# Side-chain substitutions in a minibinder for NapD

NapD is a small bacterial chaperone that assists the maturation of periplasmic nitrate reductase. The target here is the NapD from Colwelliaceae. Its binding site is a face of beta strands, with their neighboring loops, that mixes nonpolar side chains with histidines and acidic residues.

Target sequence: MINLLEESPVNIAGVMFMAYPDKAAKVADDLQAFPGAEIHATGENGSLVFTVEGLEGETNPAKRIIDTITDMSNVSGVISSSLIFHHNDAGLPQHQGKAL

The binder is a 94-residue minibinder that lays its first two helices against this face.

Starting sequence: SQAFKLIRIALYMFLKKLMRRNGPKNIKRAIAILIKVMEGVYEMLKSQSGDDDELQREIAKFKRKLDMIKAIAKAHGGGSEEAADMMLEILASN

Here is the predicted structure of the unmutated complex.
Amino acid sequence: MINLLEESPVNIAGVMFMAYPDKAAKVADDLQAFPGAEIHATGENGSLVFTVEGLEGETNPAKRIIDTITDMSNVSGVISSSLIFHHNDAGLPQHQGKAL
Amino acid sequence: SQAFKLIRIALYMFLKKLMRRNGPKNIKRAIAILIKVMEGVYEMLKSQSGDDDELQREIAKFKRKLDMIKAIAKAHGGGSEEAADMMLEILASN
Repeated sequence: MINLLEESPVNIAGVMFMAYPDKAAKVADDLQAFPGAEIHATGENGSLVFTVEGLEGETNPAKRIIDTITDMSNVSGVISSSLIFHHNDAGLPQHQGKAL
Repeated sequence: SQAFKLIRIALYMFLKKLMRRNGPKNIKRAIAILIKVMEGVYEMLKSQSGDDDELQREIAKFKRKLDMIKAIAKAHGGGSEEAADMMLEILASN
């Protein structure tokens, strides 16, 4: 089992949220509180770009990432969310591609 | 467009996080994952593009960046810190 433990698993999603422009700053602050979430950009139209990544020691990071994005989408002021990309190492044979 | 800029930013930060978190010994793996992810994004964009000429041009620009990144990876034995820095520049550029 040595070979499997030499590489850190990668579980991450890139996601874009649309917020009402006059509430975007508050939404950005509120969304940053979610586990594994990090903001990277804001757009003038209320768009917010995040990554959500797995935490060390998680047993099912792929599911937790998706559940987290779902919860983030329900934050007051969020209009919509769009998954940009999603990559998971935790179940190598489980996914044939990158789309869910 | 703004959507494509946001996609590039997400991919840029993705690579930076992988480089920072795992350091140089995992950089080839980080680059391989980036390429796999970008290929998936490209296929998704193609499937959604229909007959929109402006969207098709933006997708073609994204494909050229993907091809450049693949060529850099090949030229650097699958990856290096130098290759990753070049890829970050490509992702940051318009």

All structures and binding outcomes described here are computed predictions, not laboratory measurements. Each variant makes one substitution in the baseline, meaning the best design so far, and is judged against it.

## V37T

Changing the binder's Val37, in helix 2, to threonine has a positive predicted effect. Both side chains rest against the target's Phe85, while the binder's Phe14 gains a contact with the target's His87. Threonine keeps valine's branched shape but trades a methyl group for a hydroxyl, so the benefit may come from a subtle resettling of nearby rings. V37T joins the baseline.

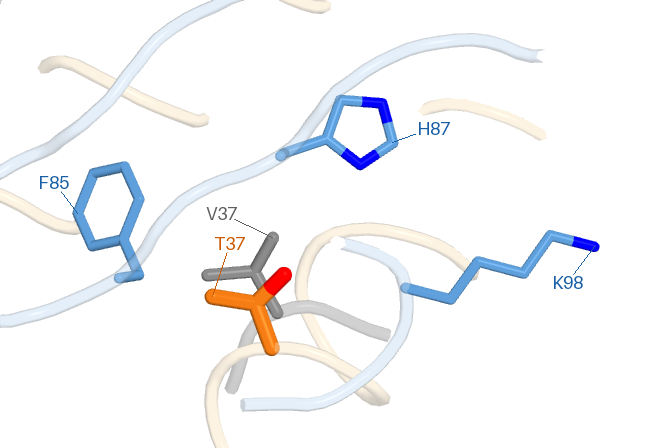
V37T beside the target's Phe85 and His87, with the old side chain in gray, the new one in orange and target residues in blue. These views use one predicted model apiece and draw its polar contacts as dashes; only those that persist from model to model count as bonds in the text.

## F14E

Glutamate replaces the binder's Phe14 in helix 1, and the predicted effect is strongly negative. The phenylalanine ring nestles among the target's Ile12, Phe85 and His87, whereas the variant cannot be placed reliably on the target at all. Burying a charge in such a nonpolar spot is probably too costly.

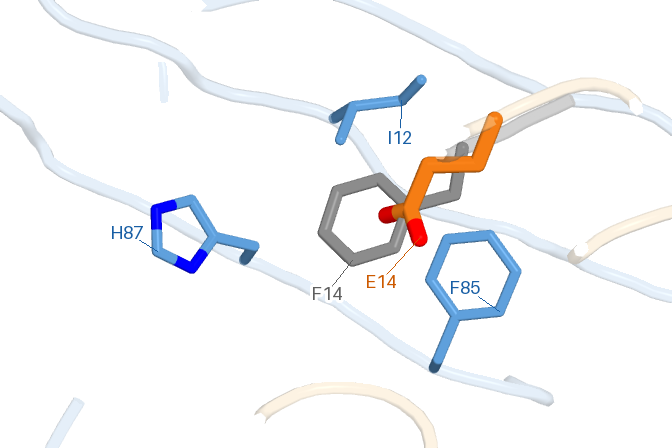
F14E with the target's Ile12, Phe85 and His87.

## L18H

One turn along helix 1, histidine in place of Leu18 has a large negative effect on predicted binding. Leucine covers the target's Val10, but with histidine no dependable binding arrangement emerges. A flat, polar ring seems a poor partner for valine's methyl groups.

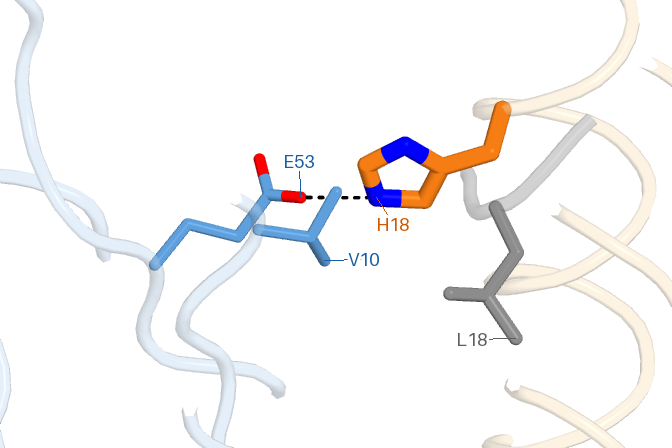
L18H near the target's Val10 and Glu53.

## A10L

When Ala10 in the binder's first helix becomes leucine, the predicted effect is strongly positive. Alanine only grazes the target's Val49, Ile84 and Phe85, while leucine reaches far enough to settle against its Gly14, Val49 and Ile84. Glycine has no side chain, so it likely leaves a hollow in the strand surface that leucine can fill. The baseline now carries A10L and V37T.

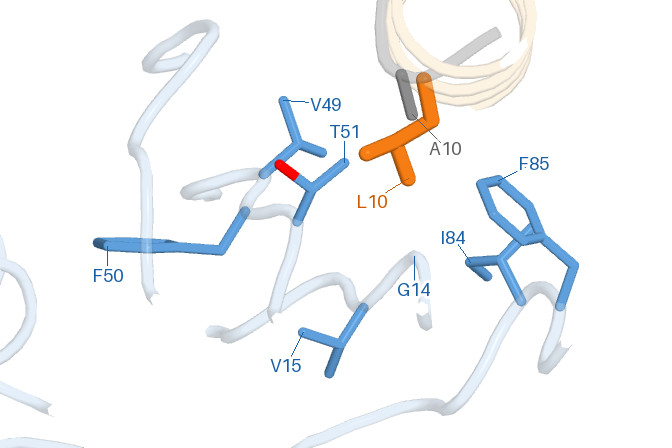
A10L among the target's Gly14, Val49, Ile84 and Phe85.

## Q2N

Shortening the binder's Gln2 to asparagine, at the start of helix 1, is neutral in the prediction. Glutamine touches the target's Gly43 and hydrogen-bonds to its Asn45, and asparagine holds no lasting contact. That bond may be worth little because water can replace it. The baseline keeps Gln2.

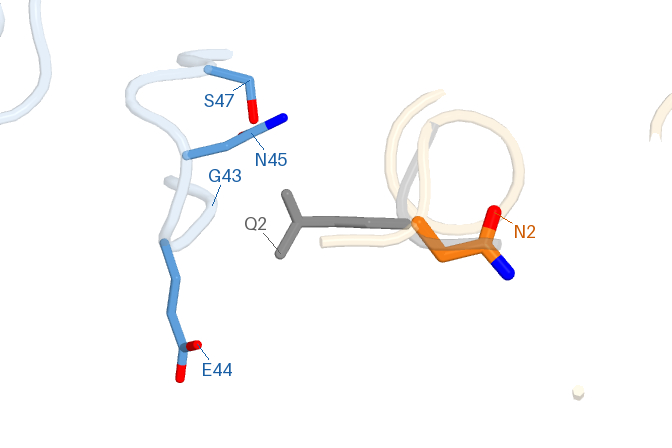
Q2N next to the target's Gly43, Glu44 and Asn45.

## V41R

The predicted effect of replacing Val41 in helix 2 with arginine is negative. Valine scarcely reaches the target's Ile84, while the longer arginine lies against it. The added contact presumably fails to repay the cost of bringing a charge up to a nonpolar side chain, and valine stays.

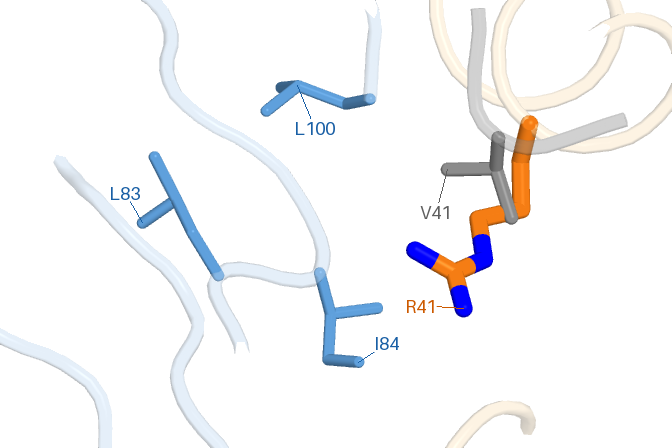
V41R with the target's Leu83 and Ile84.

## R21V

Valine at the binder's Arg21, late in helix 1, leaves the prediction essentially unchanged. In the baseline, arginine hydrogen-bonds to the backbone of the target's Pro9 and leans on its Val10. Valine drops the hydrogen bond but touches the target's Ser8 and Val10, which looks like an even trade. Arginine is retained.

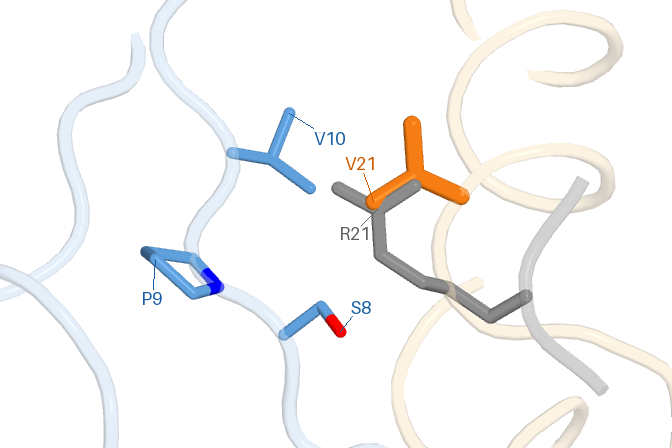
R21V near the target's Ser8, Pro9 and Val10, with the old binder overlaid on the new pose.

## R29T

Swapping Arg29 in helix 2 for threonine has a neutral predicted effect. The salt bridge to the target's Asp89 disappears, and threonine finds no regular partner. However, the binder's Arg21 now pairs with that aspartate, which may cover the loss. The substitution is not carried forward.

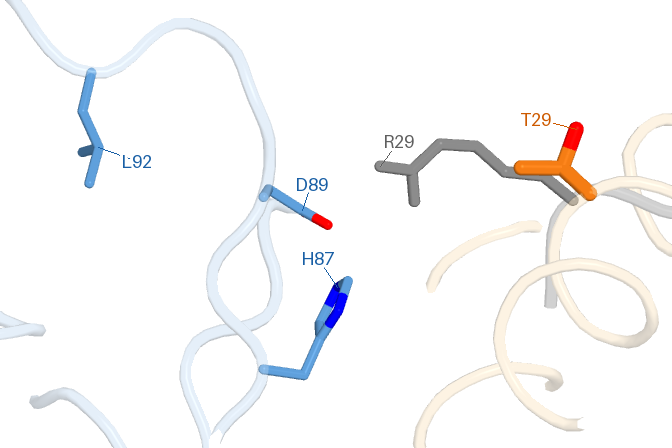
R29T with the target's His87 and Asp89.

## M13R

The binder's Met13, in helix 1, becomes arginine with no appreciable predicted effect. Both lie against the target's His40, suggesting that arginine's long stem can do the job of methionine's flexible chain. Methionine remains in the baseline.

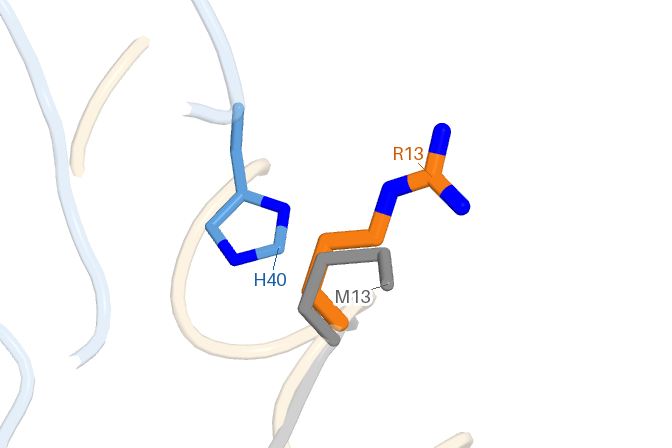
M13R beside the target's His40.

## L10P

Proline in place of the binder's Leu10 is strongly negative in the prediction. It touches the target's Val49 and Phe85 but gives up leucine's contacts with Gly14 and Ile84 there. Elsewhere, the binder's Ala3 meets the target's Met16, and the binder's Lys17 stops packing against the target's Thr51 and Glu53. Like alanine, proline is probably too short for the hollow, and it may also distort the helix because it lacks a backbone amide hydrogen. Leucine stays.

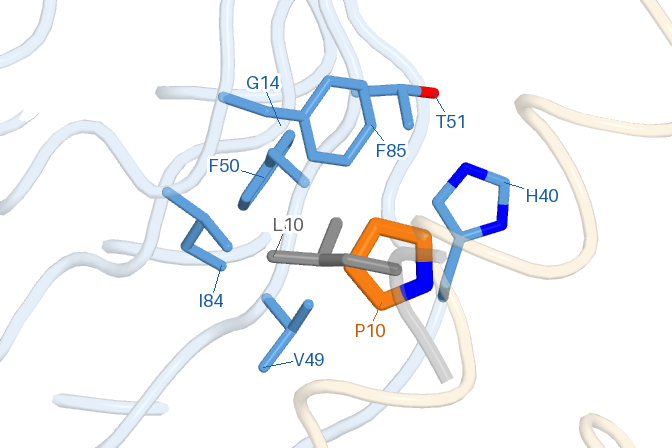
L10P among the target's Gly14, Val49, Ile84 and Phe85.

## F14V

Trimming the binder's Phe14 to valine brings a large negative predicted effect. Valine still meets the target's Phe85 but no longer its Ile12 or His87. The binder's Ile7, Leu11 and Lys17 also lose packing, although its Leu10 and Ile33 gain some. Taken with F14E, this suggests that the position needs bulk as well as nonpolar character, and the baseline keeps its ring.

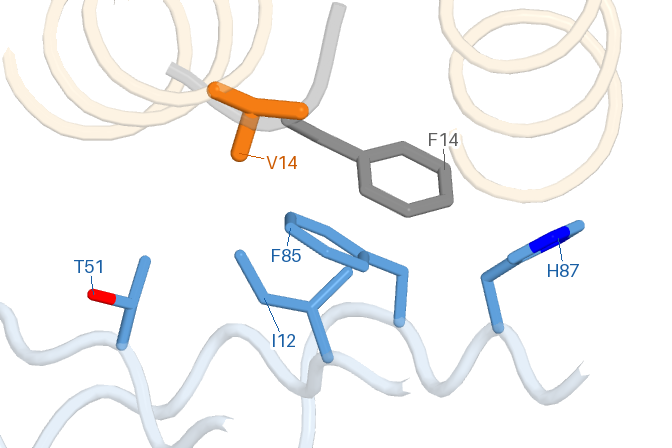
F14V with the target's Ile12, Phe85 and His87.

## K17H

With histidine replacing Lys17 in helix 1, the predicted effect is sharply negative. Lysine stretches across the target's Ile12, Thr51 and Glu53 and forms salt bridges with its Glu38 and Glu53. Histidine manages only to touch the isoleucine and hydrogen-bond to Glu53 of the target. Shorter and mostly uncharged at neutral pH, it apparently cannot serve this acidic patch, so lysine remains.

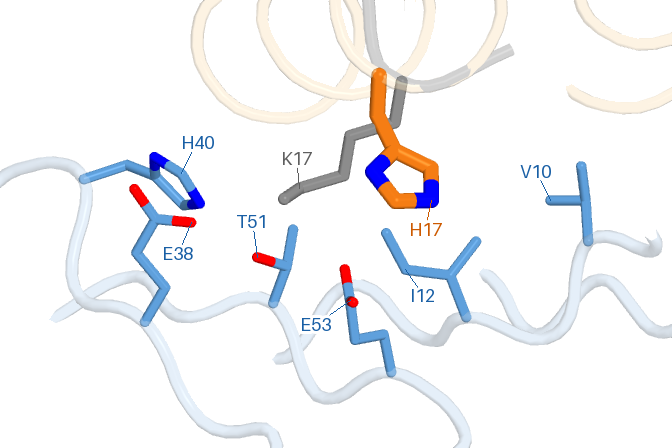
K17H facing the target's Ile12, Glu38, Thr51 and Glu53.

## I33T

Threonine at the binder's Ile33, in helix 2, comes out neutral in the prediction. Either residue contacts the target's His87, though in the variant the binder's Lys17 slips off the target's Thr51. A partly polar histidine plausibly accepts both kinds of neighbor. The baseline is unchanged.

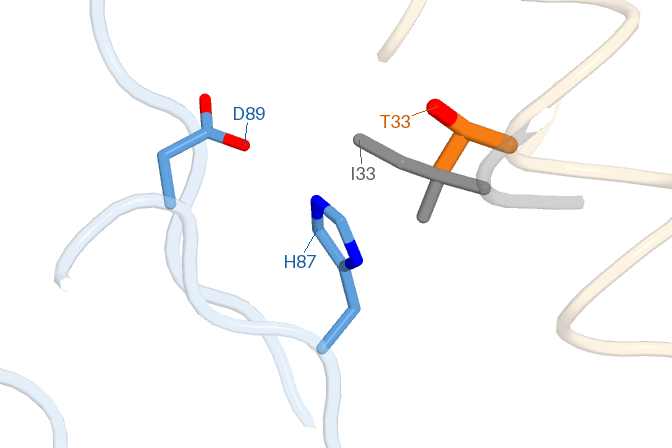
I33T near the target's His87 and Asp89.

## N22E

Turning Asn22, at the end of helix 1, into glutamate makes no real difference to predicted binding. Asparagine has no consistent contact with the target, while glutamate sits near the like charge of the target's Asp89. Solvent may soften the expected repulsion. The substitution is set aside.

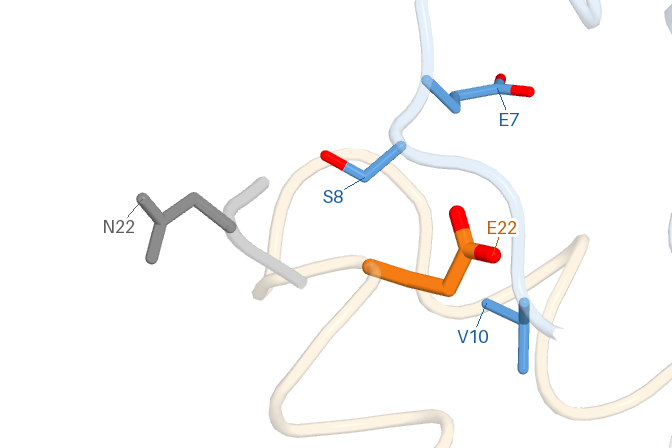
N22E near the target's Glu7, Ser8 and Val10, with the old binder overlaid on the new pose.

## T37I

Exchanging the binder's Thr37 for isoleucine has a strongly negative predicted effect. Isoleucine keeps the contact with the target's Phe85 and adds its His87, and the binder's Arg29 and Ile33 also gain contacts. But the binder's Phe14, Lys17 and Arg21 lose their packing against the target's His87, Thr51 and Val10, respectively. Bulkier than valine or threonine, isoleucine may crowd the phenylalanine ring of helix 1 and shift that helix. Threonine stays.

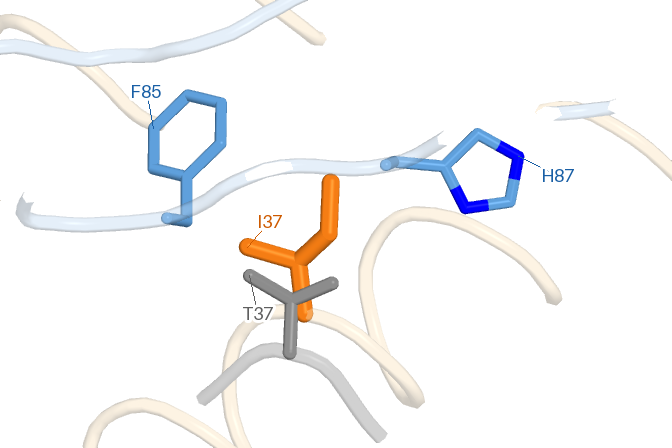
T37I beside the target's Phe85 and His87.

## N22L

Leucine at the binder's Asn22 gives a positive predicted effect. Where asparagine has no steady partner, leucine rests on the target's Ser8 and Val10. It appears to extend the nonpolar face of helix 1 onto this loop, which neither asparagine nor glutamate does. N22L joins the baseline.

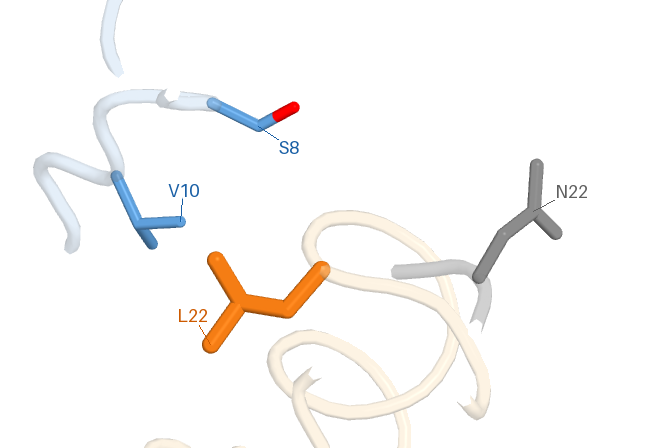
N22L with the target's Ser8 and Val10, with the old binder overlaid on the new pose.

## A10L, N22L and V37T together

The best design overall combines these three substitutions. It ranks far above the start, and its interface is predicted with confidence.

Final sequence: SQAFKLIRILLYMFLKKLMRRLGPKNIKRAIAILIKTMEGVYEMLKSQSGDDDELQREIAKFKRKLDMIKAIAKAHGGGSEEAADMMLEILASN

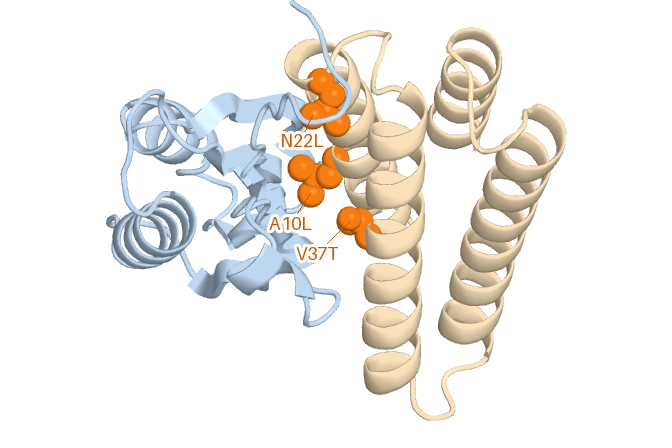
The final complex, with the target in pale blue, the binder in pale orange and the A10L, N22L and V37T side chains as orange spheres.

## What NapD wants from a binder

The predictions favor a nonpolar stripe along helix 1. At its center, the binder's Leu10 covers the target's Gly14, Val49, Phe50 and Ile84, and the large ring of the binder's Phe14 meets the target's Ile12, Phe85 and His87. Leucines at binder positions 18 and 22 continue the stripe over the target's Val10. Alongside, position 17 favors lysine's reach and positive charge for the target's Glu38 and Glu53. On helix 2, a compact threonine at position 37 fares best against the target's Phe85.

Binder positions 2, 13, 21, 29 and 33 each tolerate the one alternative tried. The changes to avoid, by these predictions, are alanine or proline at 10, a smaller or acidic residue at 14, histidine at 17 or 18, isoleucine's extra bulk at 37, and arginine at 41.